Target, an acyl carrier protein from Lactobacillaceae: MTRAEIFDKIADIIADRFETDRDQINEQLNFKKDLDADSIDFVEFVLELEDTFNAEISDEDAEKLMTVGEVVDYIVAHQTEDK

Starting binder, a 117-residue nanobody: QVQLVESGGGLVQAGGSLRLSCAASGISSSKILMAWYRQDPGKQRALVARIVFISGTDYDDSVKGRFTISRDNAKNTVHLQMNSLKPEDTAVYYCNAYDFREREDYWGQGTQVTVSS

The two are predicted to dock like this:
Amino acid sequence: MTRAEIFDKIADIIADRFETDRDQINEQLNFKKDLDADSIDFVEFVLELEDTFNAEISDEDAEKLMTVGEVVDYIVAHQTEDK
Amino acid sequence: QVQLVESGGGLVQAGGSLRLSCAASGISSSKILMAWYRQDPGKQRALVARIVFISGTDYDDSVKGRFTISRDNAKNTVHLQMNSLKPEDTAVYYCNAYDFREREDYWGQGTQVTVSS
């Protein structure tokens, strides 16, 4: 997947899960500061990322993901093999 | 089989401390929330403290600054350090684990905490 496709998928998940307008979602958006996400909401988001992108996101790595851009960069860097 | 084994409850004088521990076994998921709940007679279980990931903690307002939840992921063990205990803290305390993948809650048998004046 391209980085743009990854961003679009992540943004759609965020818009639905956090009830946020799609056009308000950019790479600088902070889950804690801007979305007031609680820890349960964030774990569920991380699990949806794992399922959507066929990835494993460790607890250590997940705890470091503060912004949408950081999530996009993580998925880009940890993509499973593209054929 | 998932099992939660609680320990550390008992009788303590007001102002004292207890440390509750809960060891979880048989959990295969990598995404587990662990928590402590309390139950008063005739009421539903109420959240006292929860921890997600390594250090994502939440506390009930009544225990903030007195109780600390911590987790040892290597042992799937959670602890509740209970300081400055008050008679109002008297309850049965339950360890809870929530498996986000299986969407299953697991509960310990409960441990009695009694704080005497």

The site was an acidic, largely helical surface of the target, with hydrophobic Ile40, Phe42, Val43 and Leu47 bordered by Glu44, Glu50, Asp51, Asp59, Glu60 and Glu63. All three nanobody CDR loops touched it. Residues are numbered sequentially along each chain, not by an antibody scheme, and every substitution was in the binder. All structures and binding effects were computed, not measured in a laboratory.

Following substitution of arginine 50 to proline and phenylalanine 100 to isoleucine, predicted binding was greatly reduced. Both original side chains had rested on target Ile40, and Phe100 in CDR3 also covered Val43, Glu44 and Leu47. The mutant could not be placed reliably, though proline may have distorted the strand leading into CDR2.

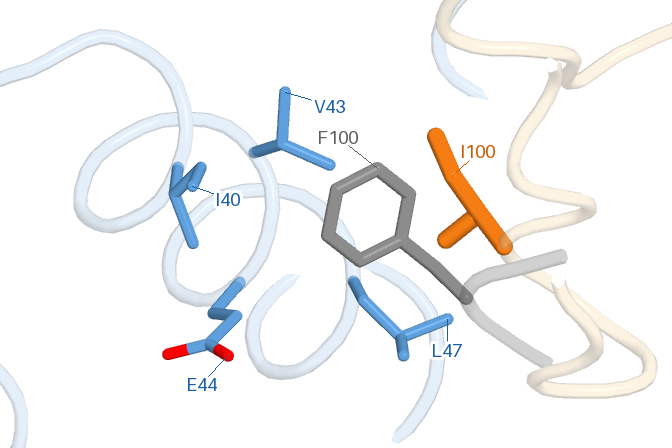
Phenylalanine 100 to isoleucine beside target Ile40, Val43, Glu44 and Leu47, with the old side chain gray, the new one orange and target residues blue. Each close-up shows one of several predicted models, with close polar atoms joined by dashes; the text counts only contacts that most of the models share.

Once glycine 56 to asparagine and phenylalanine 100 to tryptophan were introduced, the binder was predicted to bind more loosely than the starting design. The Gly56 backbone had hydrogen-bonded to target Glu63. The new pose was uncertain, leaving open whether asparagine disturbed CDR2 or tryptophan fitted the hydrophobic patch poorly.

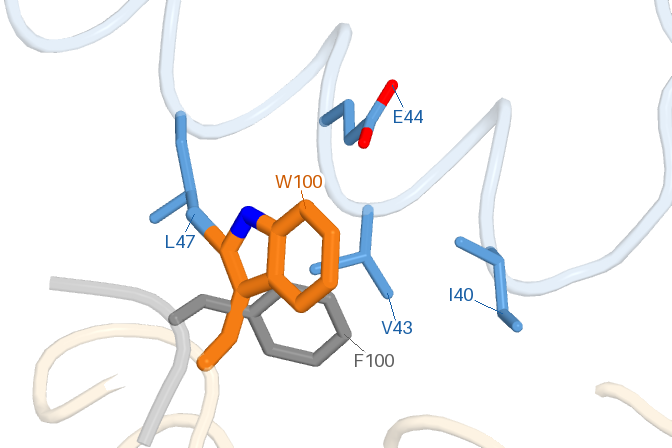
Phenylalanine 100 to tryptophan beside target Ile40, Val43, Glu44 and Leu47.

The next changes were lysine 31 to tyrosine, arginine 50 to tryptophan, serine 55 to tyrosine and phenylalanine 100 to methionine. The predicted hold was looser, with no dependable pose. Lys31 in CDR1 had formed salt bridges with target Glu50 and Asp59, which uncharged tyrosine cannot replace, but any of the four substitutions could have contributed.

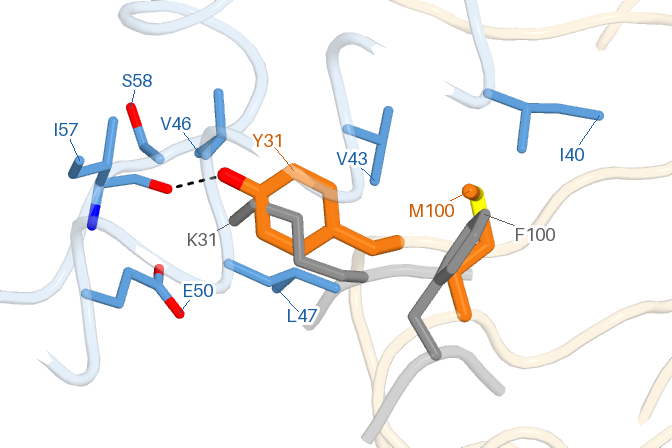
Lysine 31 to tyrosine and phenylalanine 100 to methionine near target Val43, Leu47, Glu50 and Ile57.

The mutant with isoleucine 54 to valine and serine 55 to phenylalanine was a weaker predicted binder than the starting design. In CDR2, Ile54 had lain against target Asp59 and Glu60, while Ser55 hydrogen-bonded to Glu63 through both backbone and side chain. Losing that hydroxyl was a plausible cost, although the new arrangement was unresolved.

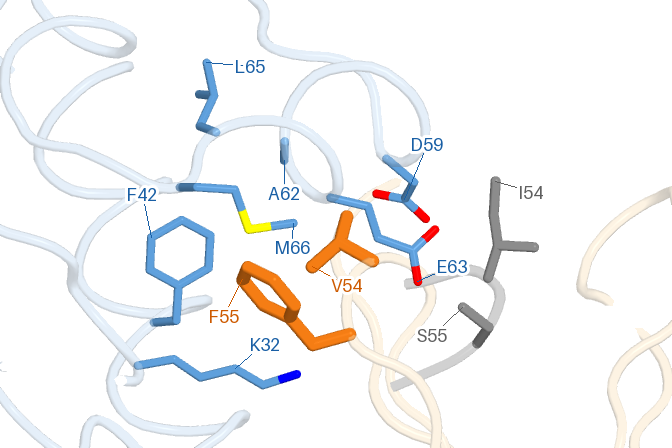
Isoleucine 54 to valine and serine 55 to phenylalanine, overlaid on the earlier pose near target Asp59, Ala62 and Glu63.

Serine 55 to tyrosine with arginine 101 to alanine rendered the binder much less sticky in the model. Arg101 in CDR3 had lain along target Leu47 and paired with Glu50 and Asp51. No trustworthy pose emerged, but the mutant had altered polar anchors at both ends of the site.

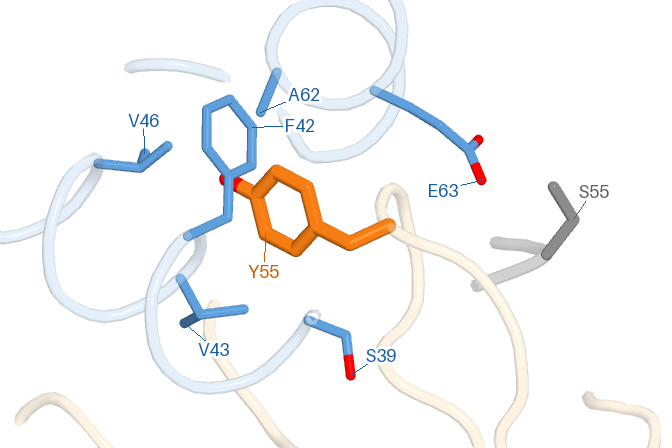
Serine 55 to tyrosine, overlaid on the earlier pose near target Phe42, Val43 and Glu63.

Aspartate 58 to glutamate with phenylalanine 100 to valine gave a better predicted binder. Asp58 had only grazed target Ser39, whereas the longer Glu58 hydrogen-bonded to it. Val100 kept contact with target Val43, Glu44 and Leu47 but left Ile40, which binder Tyr98 now covered. Their separate contributions were unknown, and both were carried forward in the best design so far.

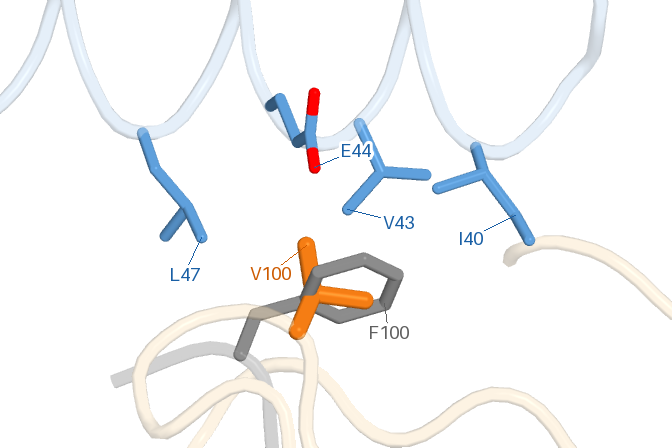
Phenylalanine 100 to valine beside target Ile40, Val43, Glu44 and Leu47.

Following isoleucine 54 to tryptophan and glutamate 58 to glutamine, computed binding fell sharply. Trp54 left target Asp59, Glu60 and Glu63 for Phe31, Lys32, Ala37, Phe42 and Met66. Binder Ser55 lost its bonds to target Glu63, and Gln58 made no lasting contact. The bulky ring appeared to shift CDR2, and new bonds to target Leu65 and Ser39 did not compensate.

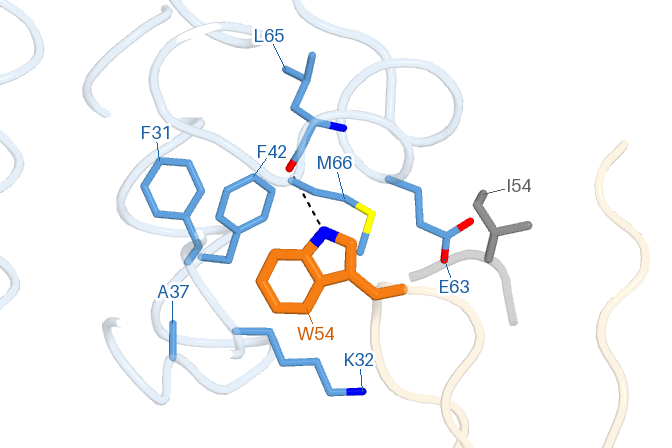
Isoleucine 54 to tryptophan near target Phe31, Phe42, Glu63 and Met66, with the old binder overlaid on the new pose.

With serine 30 to threonine, leucine 33 to aspartate, glycine 56 to valine and valine 100 to isoleucine in place, the binder was expected to bind far more loosely than the best design so far. Its position was uncertain. Leu33 had touched target Ile40, and a carboxylate probably suited neither that hydrophobic residue nor its acidic surroundings.

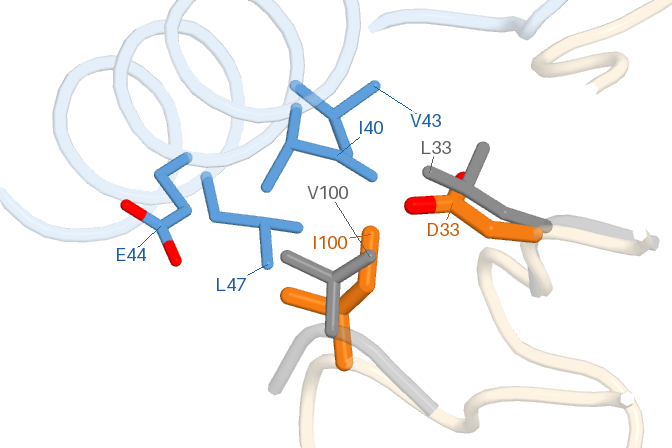
Valine 100 to isoleucine and leucine 33 to aspartate beside target Ile40, Val43, Glu44 and Leu47.

Another mutant combined leucine 33 to threonine with arginine 101 to glutamine. Its modelled hold was looser. Thr33 still met target Ile40, and binder Val52 gained contact with Val43. Neutral Gln101, however, lost the salt bridges to target Glu50 and Asp51 and only brushed Leu47, making the missing charge the likelier cause.

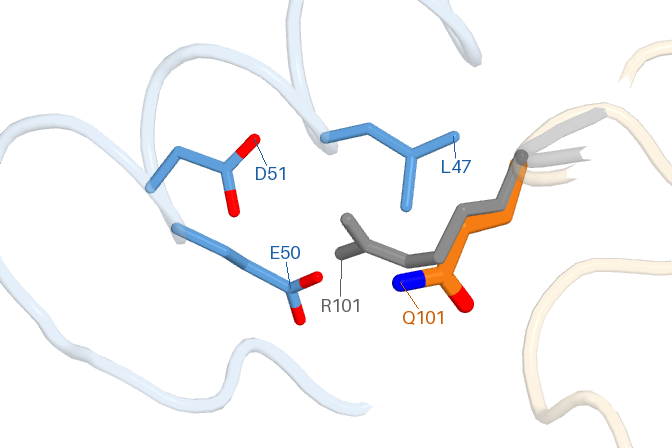
Arginine 101 to glutamine beside target Leu47, Glu50 and Asp51.

The mutant with valine 52 to phenylalanine and isoleucine 54 to serine was predicted to be weaker than the best design so far. Phe52 extended from target Ser39 to Val43, Ser54 traded its packing for hydrogen bonds to Asp59, and binder Tyr98 bonded to Glu44. Binder Lys31 lost target Val43, the Ile57 backbone and its Asp59 salt bridge, which may have outweighed those gains.

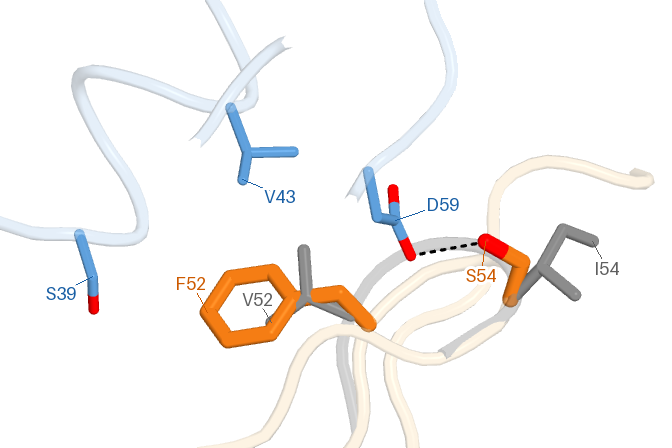
Isoleucine 54 to serine and valine 52 to phenylalanine near target Ser39, Val43 and Asp59, with the old binder overlaid on the new pose.

Lysine 31 to tyrosine with serine 55 to tyrosine made the binder far less sticky in the prediction, and no credible pose remained. Beyond its two salt bridges, Lys31 had touched target Val43 and Leu47 and bonded to the Ile57 backbone. Tyrosine was probably a poor replacement, although the change at Ser55 could also have been responsible.

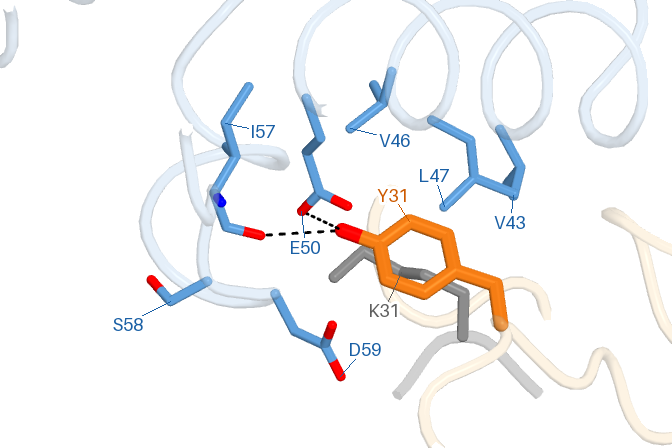
Lysine 31 to tyrosine beside target Leu47, Glu50, Ile57 and Asp59.

Valine 52 to leucine with valine 100 to tyrosine gave a worse predicted binder. Leu52 added contact with target Val43, while Tyr100 kept Val43 and Leu47 but lost Glu44. Binder Lys31 lost its packing on Val43 and Leu47 and its Asp59 salt bridge. Both enlargements at position 52 had thus coincided with disruption of Lys31, possibly through crowding.

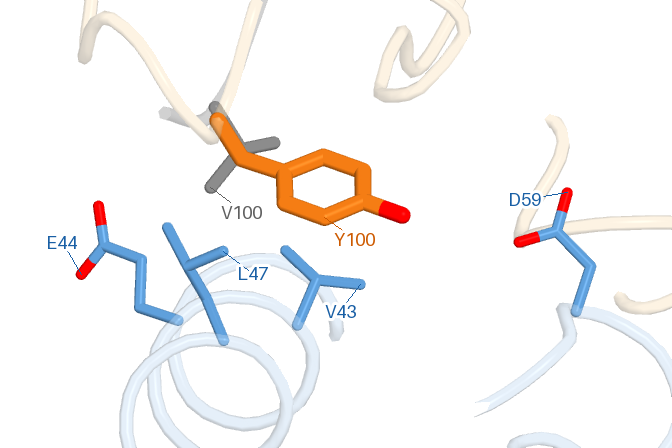
Valine 100 to tyrosine beside target Val43, Glu44, Leu47 and Asp59.

Following phenylalanine 53 to methionine and valine 100 to isoleucine, predicted binding was greatly reduced. Met53 touched the same target residues as Phe53, namely Phe42, Val43, Asp59, Ala62 and Glu63, and Ile100 matched the contacts of Val100. The contacts therefore did not explain the loss.

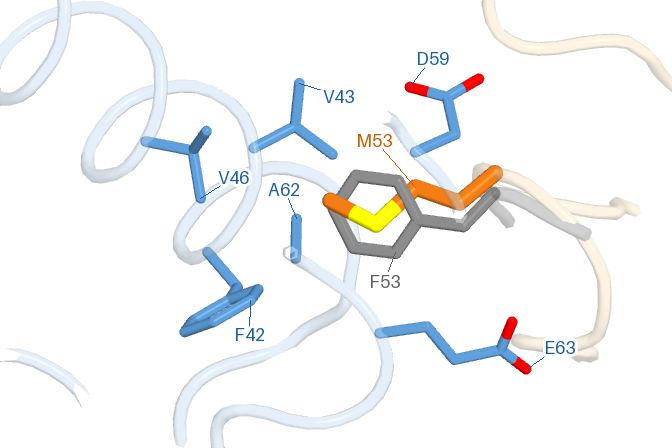
Phenylalanine 53 to methionine beside target Phe42, Val43, Asp59, Ala62 and Glu63.

Once leucine 33 to aspartate, phenylalanine 53 to valine, serine 55 to alanine and glutamate 58 to asparagine were introduced, the binder was expected to bind much more loosely. It could not be positioned with confidence. The substitutions placed a charge near target Ile40, shrank the group against Phe42 and Val43, and altered the partners of Glu63 and Ser39, so no single cause stood out.

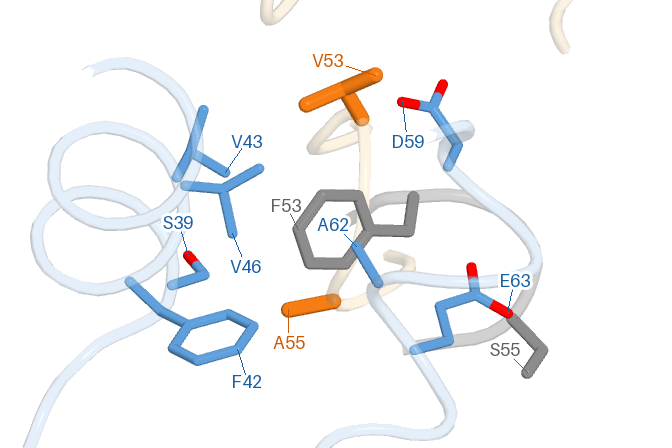
Phenylalanine 53 to valine and serine 55 to alanine near target Phe42, Val43, Ala62 and Glu63.

A further mutant carried serine 30 to arginine, lysine 31 to valine, arginine 50 to valine and phenylalanine 53 to asparagine. Its computed hold was far looser and its pose unreliable. Ser30 had only skimmed target Asp59, and an arginine there did not rescue the design. Removing the Lys31 charge and making position 53 polar were both plausible liabilities.

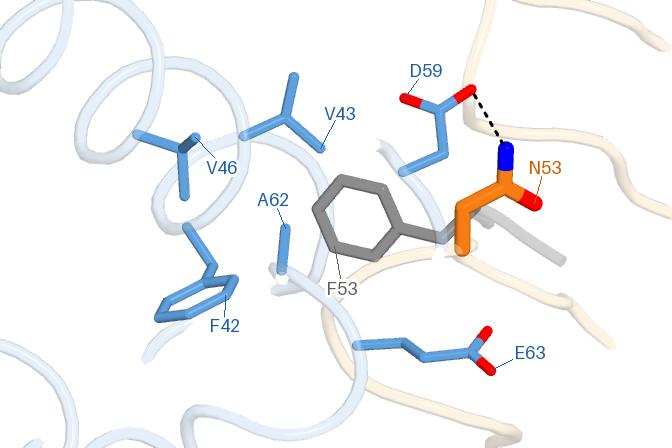
Phenylalanine 53 to asparagine beside target Phe42, Val43, Asp59 and Ala62.

The mutant with phenylalanine 53 to leucine, isoleucine 54 to threonine, serine 55 to threonine and valine 100 to phenylalanine was a weaker predicted binder than the best design so far. Leu53 kept target Val43, Asp59 and Glu63 but lost Phe42 and Ala62. Thr54 bonded to Glu63 but left Asp59 and Glu60, and Thr55 lost both Glu63 bonds. Phe100 replaced binder Tyr98 on target Ile40, and binder Glu58 released Ser39.

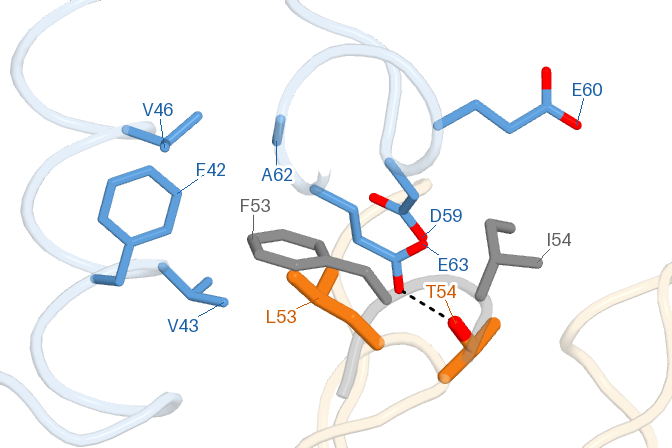
Phenylalanine 53 to leucine and isoleucine 54 to threonine near target Val43, Asp59, Glu60 and Glu63.

Serine 29 to glycine, phenylalanine 53 to leucine, glycine 56 to methionine and valine 100 to phenylalanine together rendered the binder much stickier in the model, and all were kept. Met56 spanned target Ser39 and Glu63, where glycine had offered little. Gly29 brushed Asp59, Leu53 lay against Val43, Asp59 and Glu63, and Phe100 covered Ile40 and Val43. Binder Lys31 gained a backbone bond to target Asp59 but left Val43, binder Tyr98 left Ile40, and binder Arg101 lost Asp51. Because the preceding mutant shared Leu53 and Phe100, the difference presumably came from adding Gly29 and Met56, retaining Ile54 and Ser55, or both.

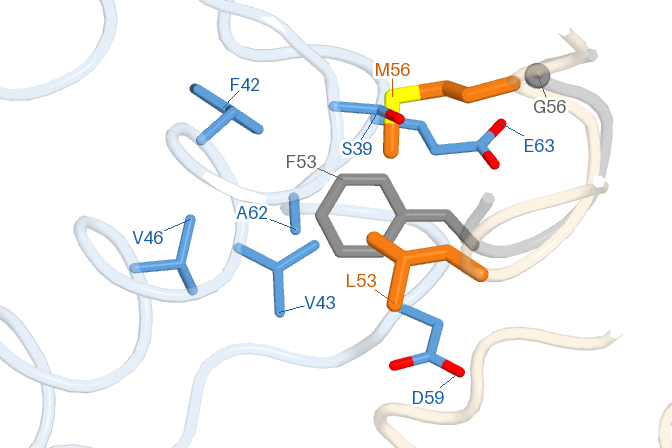
Phenylalanine 53 to leucine and glycine 56 to methionine near target Ser39, Val43, Asp59 and Glu63.

This mutant was the best design overall: QVQLVESGGGLVQAGGSLRLSCAASGISGSKILMAWYRQDPGKQRALVARIVLISMTEYDDSVKGRFTISRDNAKNTVHLQMNSLKPEDTAVYYCNAYDFREREDYWGQGTQVTVSS

It differed from the start at Gly29, Leu53, Met56 and Glu58, and its predicted binding was far stronger. The confidently modelled interface included a salt bridge from framework Lys75 to target Glu60, but no clear contact from Glu58.

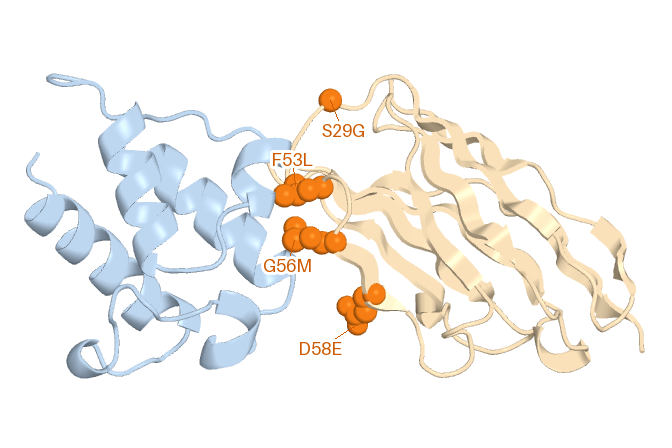
The final complex, with the target pale blue, the binder pale orange and side chains that differ from the start as orange spheres.

Overall, the predictions favored a hydrophobic center flanked by partners for the target's carboxylates. Binder Lys31 and Arg101 supplied positive charge toward target Glu50, with Lys31 also engaging Asp59. Binder Leu33, Arg50 and Phe100 covered target Ile40, and valine also served at position 100. In CDR2, the favored combination was a compact valine at 52, leucine at 53 against target Val43, isoleucine at 54 along Asp59 and Glu60, a small serine at 55 bonding to Glu63, and methionine at 56 reaching Ser39.

The predictions disfavored mutants that removed the charge at binder position 31 or 101, replaced Ile54 or Ser55, enlarged Val52, or introduced aspartate at 33 or isoleucine at 100. Since every mutant carried several substitutions, these preferences were inferred from combinations and were not established for single residues.